Engineer: The target is the FMN-binding domain-containing protein from Sphaerochaeta, with this sequence: MIILIIAGQITFKRVQRNLEGLKDLSVVTPPLSSIKDGTYEGGFAMFPVKVKVAATIKEGTISDLQLLEHRSGQGQPAEAILASVLTEQKLDVDTISGATYSSIVILKAIEDAMKKAQ
The binder is a 77-residue minibinder, and its starting sequence is: NEEEEKALKALEEFKNVFETIKNNMEKQGMEEEEIKEVVKQGEKIIRVGKKFIDDGEYEAAKVLLEKFKELFQEMFQ

Co-folded model of the target and the binder:
Amino acid sequence: MIILIIAGQITFKRVQRNLEGLKDLSVVTPPLSSIKDGTYEGGFAMFPVKVKVAATIKEGTISDLQLLEHRSGQGQPAEAILASVLTEQKLDVDTISGATYSSIVILKAIEDAMKKAQ
Amino acid sequence: NEEEEKALKALEEFKNVFETIKNNMEKQGMEEEEIKEVVKQGEKIIRVGKKFIDDGEYEAAKVLLEKFKELFQEMFQ
């Protein structure tokens, strides 16, 4: 009983911290000109959301973004956040007023893909 | 929509398990402080699940609520 309560508390406090800190989570866009052409996979998980993406870089731009795997976090279409990144060519898209738990996880997965491309 | 309905069902199922556990703890004469802590956790889980639903994060709400329903059920096997 006590062990299950403690494990549940740890998991739940992590979710609470993540929810409370959504506005404070930073996503860093590496200089796109420093990234070699190619397709790179990235992933990120923040229970209860888990995402895997493929980012294609061509001539210093993000030419394509594809969700390879997503288990949850589809409160609004993931296509909207991917479209914003493709349009703005940066990962720090404005999520302050419309940020969702899943949108942060998707952005972090793209960040992971780009870090691997460096 | 269908995802919202599934999330709301997961919320209702968690609430039912939570109420059952509260009643069982009282019947078994558990210490008042232990009961208060479990009640606090159940209420916070409901609040976070509702937050996910309010934000349109229906699958996230469902995954969270089903996980904690499972944990609470295991507590009283």
All structures and outcomes discussed here are computed, not measured. The first design makes three edits to the starting parent: K to E at position 40, G to W at position 56 and E to D at position 57. How does it fare?

Analyst: It scores far below the parent, which stays in place. In the parent, the binder's E57, in the loop between helices 2 and 3, hydrogen-bonds to the target's T100 and S102 and to the backbone of Y101 and S102. G56 beside it only grazes the target's Q74, and K40 on helix 2 has no lasting contact. With the edits, the model can't place the binder with any certainty. K40E reverses a charge, but away from the target, so any effect of it is probably indirect. The contacts don't show which edit does the damage.

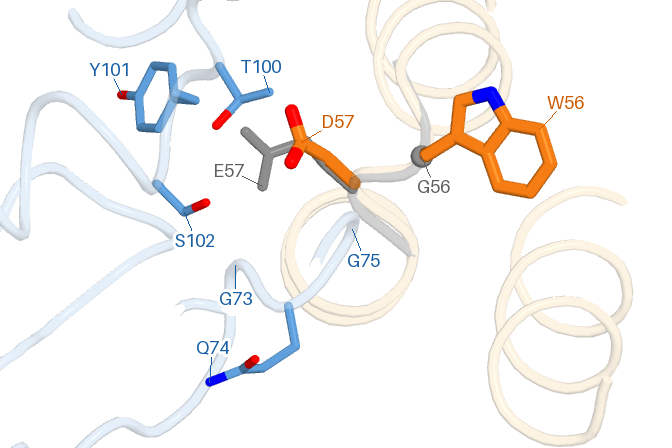
E57D and G56W laid onto the earlier design's pose, with the old side chains gray, the new ones orange and the target's G73, Q74, G75, T100, Y101 and S102 blue. Here and below, any dashes link polar atoms that lie close in one sampled model; the text counts only contacts that most of the models share.

Engineer: Next, on the same parent: A to K at position 60 and F to A at position 68, both on helix 3. What do the predictions say?

Analyst: The modelled interface deteriorates badly, and the parent is kept. The binder's F68 lies against G8, T11 and F12 of the target, while A60 lightly touches P48, V49 and S72. No dependable pose survives the edits. Alanine is much smaller than phenylalanine, so F68A probably gives up much of that nonpolar contact. A60K puts a long, charged side chain where a small one sat, and may share the blame.

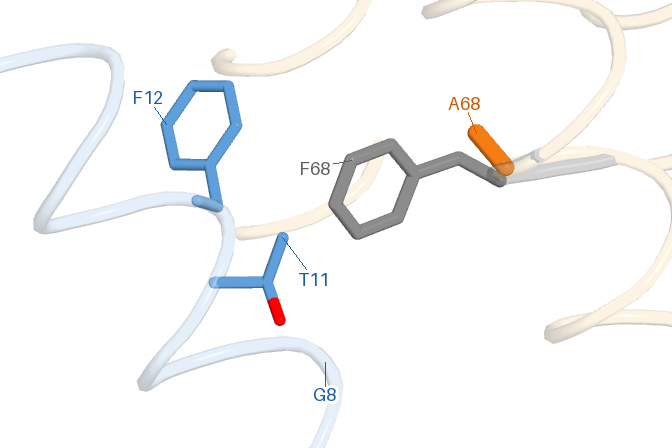
F68A laid onto the earlier design's pose, with the target's G8, T11 and F12.

Engineer: What about F to L at position 52, near the end of helix 2, together with E to H at position 57?

Analyst: Together they are predicted to be strongly harmful, so the parent doesn't change. F52 nestles among the target's V15, L19, P48 and Y101, and E57 holds its hydrogen bonds around T100 to S102. Afterwards the model no longer settles on a binding arrangement. Leucine keeps the nonpolar character but loses the aromatic ring, and histidine lacks glutamate's negative charge. Either loss could matter, and this design can't separate them.

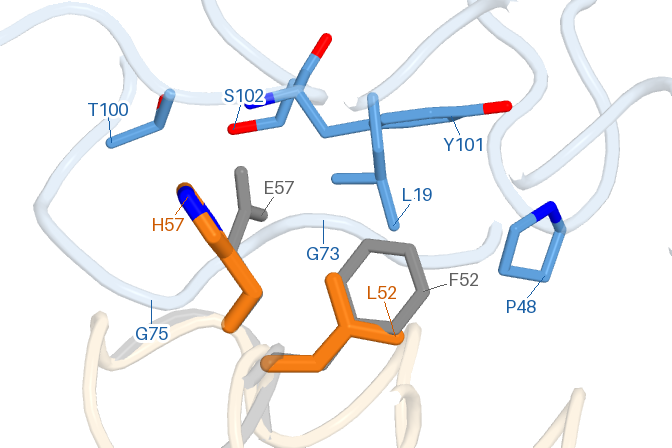
E57H and F52L laid onto the earlier design's pose, with the target's L19, P48, G73, G75, T100, Y101 and S102.

Engineer: The next design has E to K at position 13, Q to P at position 41 and G to E at position 56. Does it hold up?

Analyst: It doesn't: affinity is expected to be greatly reduced, and the parent remains. On the binder, E13 in helix 1 has no steady partner on the target, Q41 in helix 2 rests on the target's Q9, and G56 just reaches Q74. Once edited, the complex has no reliable predicted pose. Proline tends to disrupt helices, so Q41P is a plausible culprit, though it isn't tested alone.

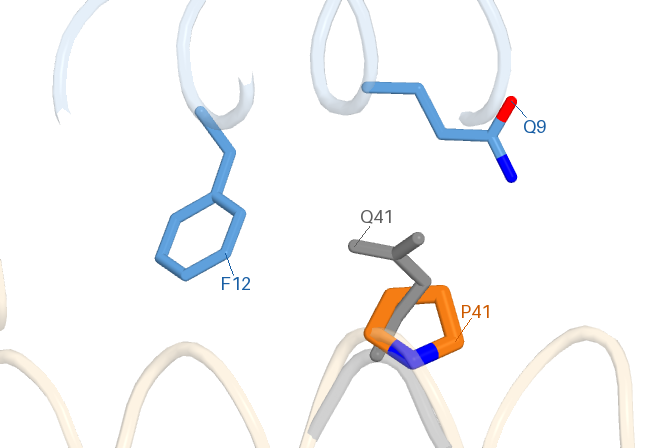
Q41P laid onto the earlier design's pose, with the target's Q9 and F12.

Engineer: Now V to F at position 48 on helix 2, with A to S at position 60 on helix 3?

Analyst: This pair scores far below the parent, which carries on unchanged. V48 sits against the target's F12, and A60 brushes P48, V49 and S72. The edited binder can't be docked with confidence. Phenylalanine is much larger than valine, so crowding near F12 is a likely cause. A60S is a small change that adds polarity, and its share is unknown.

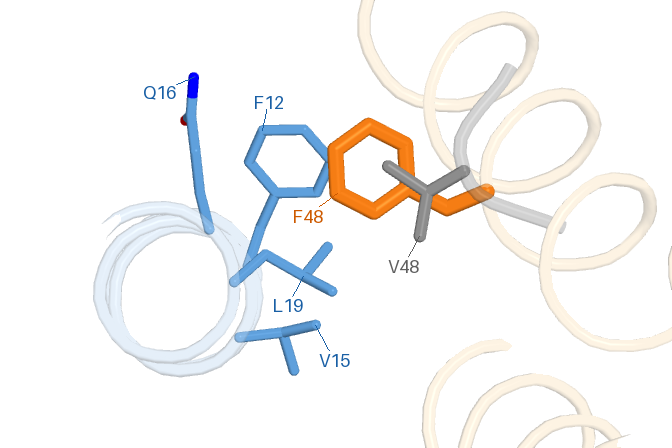
V48F, with the target's F12, V15, Q16 and L19.

Engineer: Then E to L at position 3 on helix 1, and K to R at position 44 on helix 2. Is there a difference?

Analyst: Hardly any: the pair is predicted to be harmless, but with no gain the parent is retained. Position 3 has no steady target contact with either residue. At position 44, arginine lies against the target's F12 just as lysine does, which fits two long, positively charged side chains standing in for each other. The binder's V63 also picks up a contact with the target's R71, without a visible benefit.

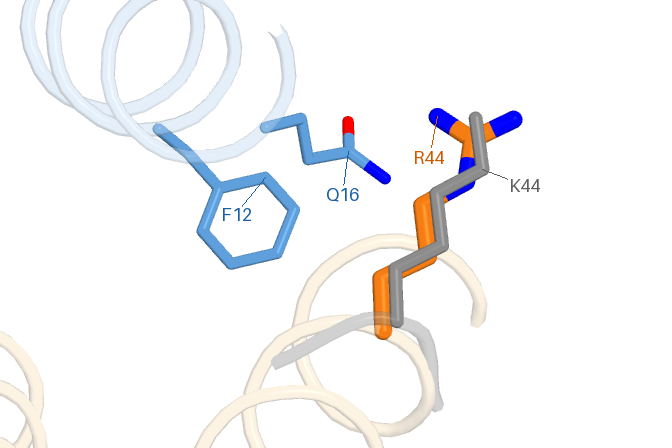
K44R, with the target's F12 and Q16.

Engineer: The following design changes G to W at position 56 in the loop and L to F at position 64 on helix 3. Where does it land?

Analyst: It scores above the parent and becomes the new parent, so W56 and F64 are carried forward. L64 touches the target's V15 and P48; F64 keeps both and adds F12. A larger aromatic side chain likely covers more of this nonpolar patch. W56, by contrast, has no steady contact, so the contacts favor L64F as the source of the gain without proving it.

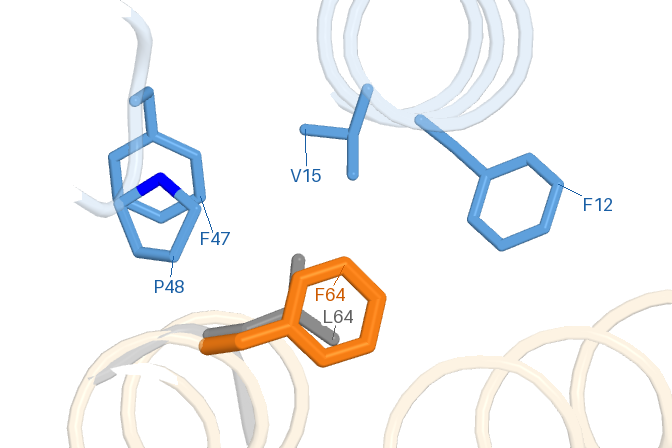
L64F, with the target's F12, V15, F47 and P48.

Engineer: From that new parent: E to A at position 37, Q to D at position 41 and F to M at position 68. What happens?

Analyst: The modelled interface deteriorates, though it can still be modelled, and the parent stands. F68 covers the target's G8, T11 and F12, whereas M68 keeps only T11. V48 on the binder also loses its contact with F12. Methionine is nonpolar but not aromatic, which may be why it replaces phenylalanine poorly here. On helix 2, A37 gives up a faint touch on Q9, and D41 trades one on Q9 for one on L4, a nonpolar residue that offers a charged side chain little.

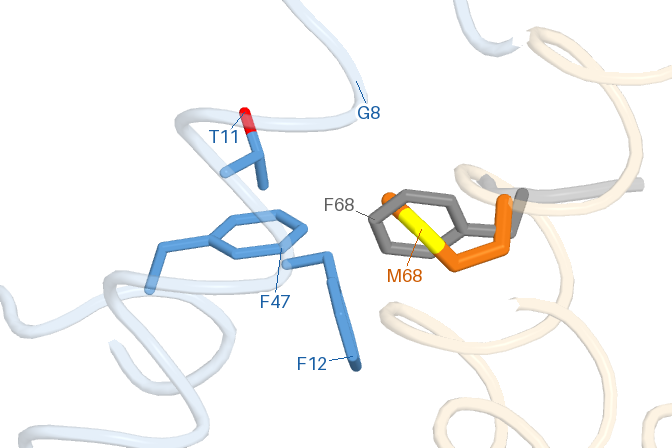
F68M, with the target's G8, T11, F12 and F47.

Engineer: Next come Q to F at position 41, E to D at position 57 and M to Y at position 75, near the end of helix 3. Do they help?

Analyst: Yes, by a wide margin: the trio is expected to enhance affinity, and F41, D57 and Y75 join the parent. Q41 barely meets the target's Q9, while F41 lies against I5, Q9 and F12, a mostly nonpolar setting that should suit an aromatic ring. D57 still hydrogen-bonds to S102 and its backbone, but loses the bond to the backbone of Y101. Y75 keeps I5 and exchanges L4 for M1. F41 makes the clearest new contacts, yet the three edits arrive together. E57D also appears in the failed first design, so it evidently isn't ruinous in every setting.

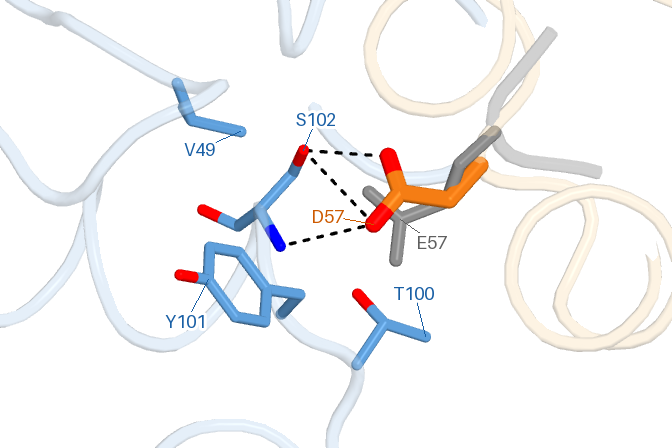
E57D, with the target's V49, T100, Y101 and S102.

Engineer: On this parent, what do F to E at position 41 and K to S at position 44 do?

Analyst: They are predicted to be severely harmful, and the parent is untouched. F41 covers the target's I5, Q9 and F12, and K44 lies along F12. With both replaced, the predicted binding mode is lost. Glutamate brings a charge to a largely nonpolar spot, and serine is too short to replace lysine's long chain. Both probably weaken the hold on F12, in proportions that can't be told.

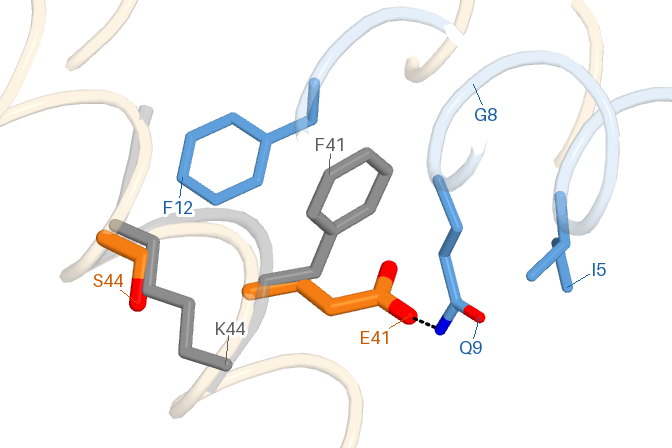
F41E and K44S, with the target's I5, G8, Q9 and F12.

Engineer: And I to Y at position 45 on helix 2, with L to R at position 71 on helix 3?

Analyst: Affinity is expected to fall sharply, so the parent stays. I45 contacts the target's F12, and L71 contacts L4. The edited version yields no trustworthy pose. L71R places a positive charge against a nonpolar residue, which is unfavorable, while I45Y adds bulk and a polar hydroxyl. Either may be enough, but neither is isolated.

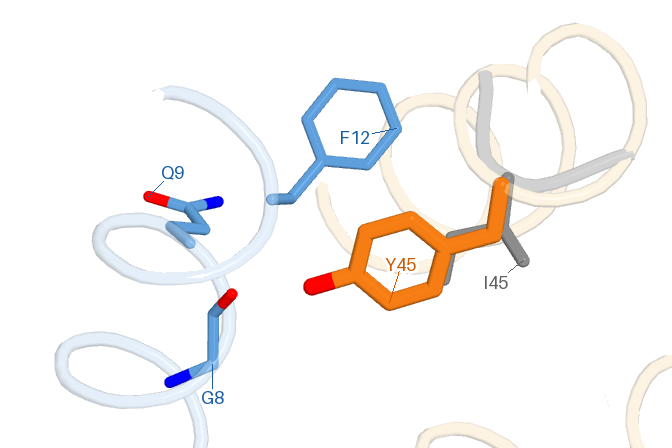
I45Y laid onto the earlier design's pose, with the target's G8, Q9 and F12.

Engineer: How about K to F at position 51 and D to T at position 55, both toward the end of helix 2?

Analyst: This design scores below the parent, which is kept, though the complex is still modelled. F51 stays on the target's L19, as K51 does. D55 only skims T100, while T55 comes with a backbone-to-backbone hydrogen bond to A99. The binder's E3 gains a contact with Q74 as well. On contacts alone this looks no worse, so they don't explain the drop. The lost negative charge at position 55 is one possibility.

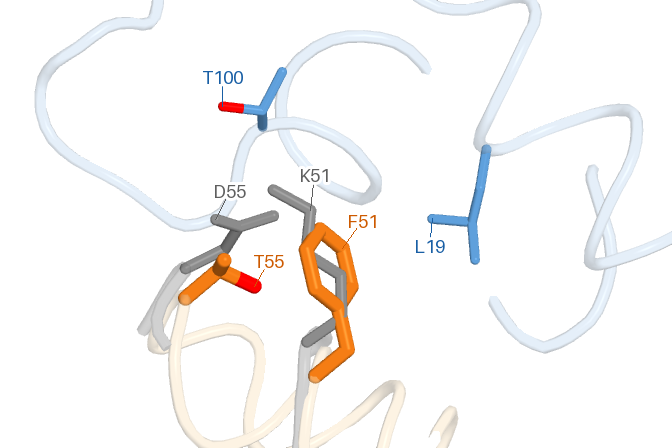
D55T and K51F, with the target's L19 and T100.

Engineer: Now W to F at position 56, A to V at position 60 and F to R at position 64. What is the verdict?

Analyst: The three together are predicted to be very harmful, and the parent holds. F64 fills a nonpolar area formed by the target's F12, V15 and P48. W56 just touches P77, and A60 lightly meets P48, V49, S72 and S102. The model then fails to find a convincing complex. F64R is the most suspect, since it sets a charged side chain against nonpolar neighbors, but A60V also adds bulk in a tight-looking place.

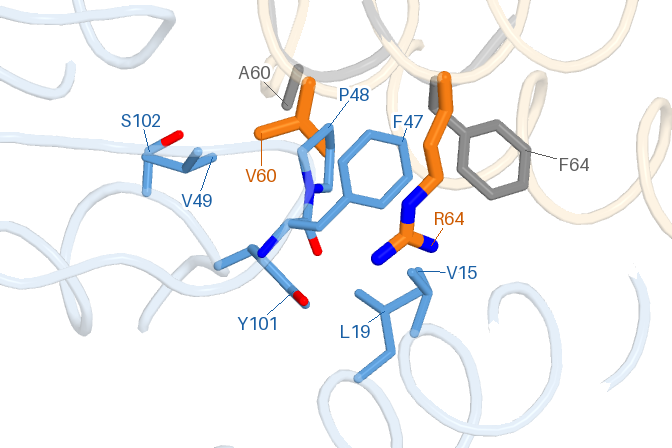
F64R and A60V laid onto the earlier design's pose, with the target's V15, L19, F47, P48, V49, Y101 and S102.

Engineer: Next, A to L at position 60 and E to W at position 74, both on helix 3?

Analyst: The modelled interface deteriorates severely, leaving the parent as it was. A60 has only light contacts with the target's P48, V49, S72 and S102, and E74 slightly touches L4. No firm pose comes back. Leucine is considerably larger than alanine and may not fit so close to the target. Tryptophan at 74 is also a big increase in size, so the cause stays open.

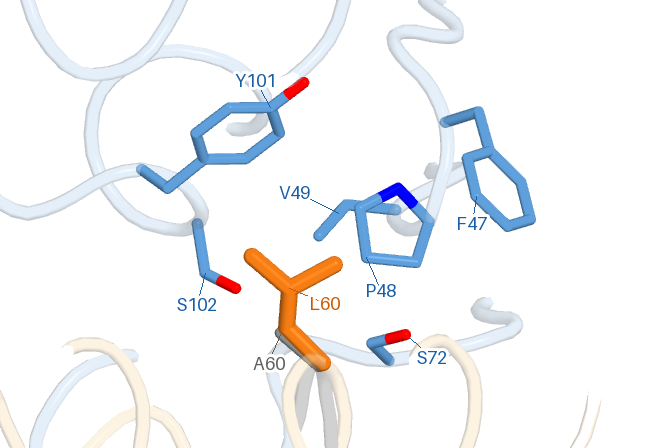
A60L laid onto the earlier design's pose, with the target's F47, P48, V49, S72, Y101 and S102.

Engineer: Then E to F at position 59 and A to K at position 60, neighbors at the start of helix 3?

Analyst: They score far below the parent, so nothing is carried forward. E59 rests on the target's S72, with A60 lightly touching residues beside it. After the edits, the binder has no well-defined place on the target. Two small-to-large or polar-to-nonpolar changes side by side probably disturb this close approach, and the design can't say which weighs more.

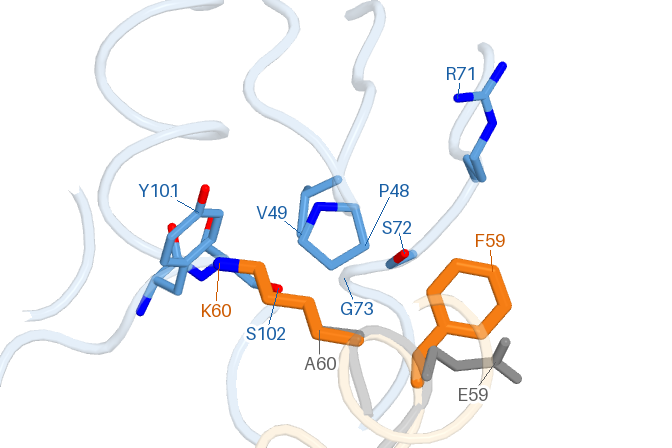
E59F and A60K laid onto the earlier design's pose, with the target's P48, V49, R71, S72, G73, Y101 and S102.

Engineer: The last design has E to L at position 19 on helix 1 and E to G at position 59 on helix 3. How does it compare?

Analyst: It is predicted to be helpful and replaces the parent, with L19 and G59 carried forward. Position 19 has no steady target contact before or after. E59 sits on the target's S72, while G59 only skims S72 and G73, and the binder's K51 lets go of L19. Contacts are lost here, so they don't account for the gain. Removing two negative charges may matter, but that is a guess.

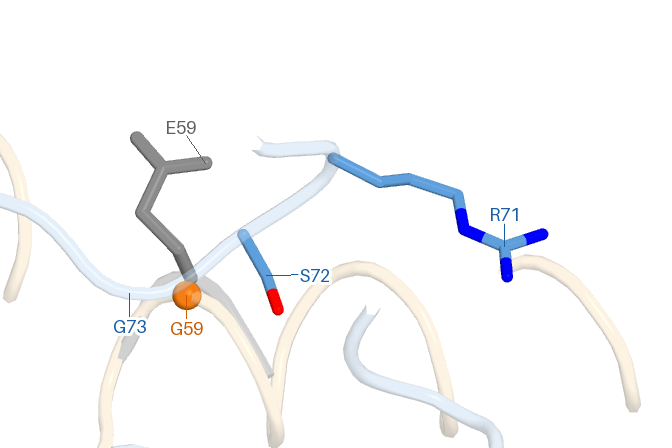
E59G, with the target's R71, S72 and G73.

Engineer: So which design ends up best?

Analyst: This last one, predicted to be far better than the start, with a confidently modelled interface. It carries G56W, L64F, Q41F, E57D, M75Y, E19L and E59G: NEEEEKALKALEEFKNVFLTIKNNMEKQGMEEEEIKEVVKFGEKIIRVGKKFIDDWDYGAAKVFLEKFKELFQEYFQ

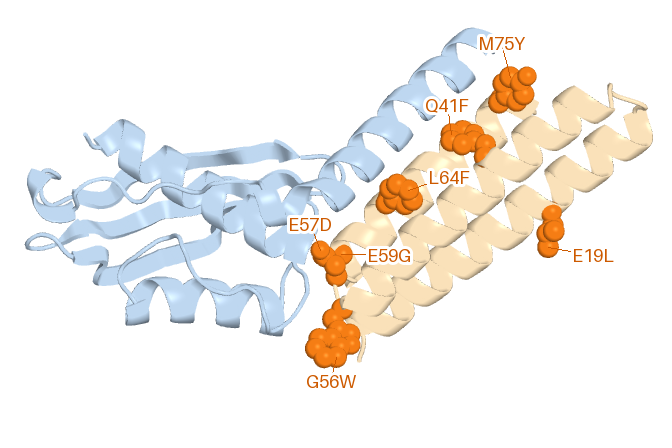
The whole final complex, target pale blue and binder pale orange, with the side chains that differ from the start as orange spheres.

Engineer: What does this target want from a binder?

Analyst: The predictions favor a nonpolar, largely aromatic face around the target's F12. Phenylalanine suits positions 41, 64 and 68: proline, aspartate and glutamate at 41, arginine at 64, and alanine and methionine at 68 all appear in designs that lose. F52 fills the pocket of V15, L19, P48 and Y101, and its one replacement, leucine, also loses in company. I45 and V48 are best left at their present size, and position 44 accepts lysine or arginine.

At the loop, an acid at 57 keeps hydrogen bonds to S102. Both glutamate and aspartate serve, while histidine appears only in a failing design. D55 is worth keeping too, since in the final model it hydrogen-bonds to T100. Tyrosine at 75 sits well against M1 and I5.

Position 60 calls for caution: serine, valine, leucine and lysine all occur in losing designs, so small, nonpolar alanine looks safest. Position 59 doesn't need its glutamate. Above all, avoid placing charge against the nonpolar patch or adding bulk where helix 3 runs close to the target. Most of these edits were tried in combination, so each lesson is a lean, not a proof.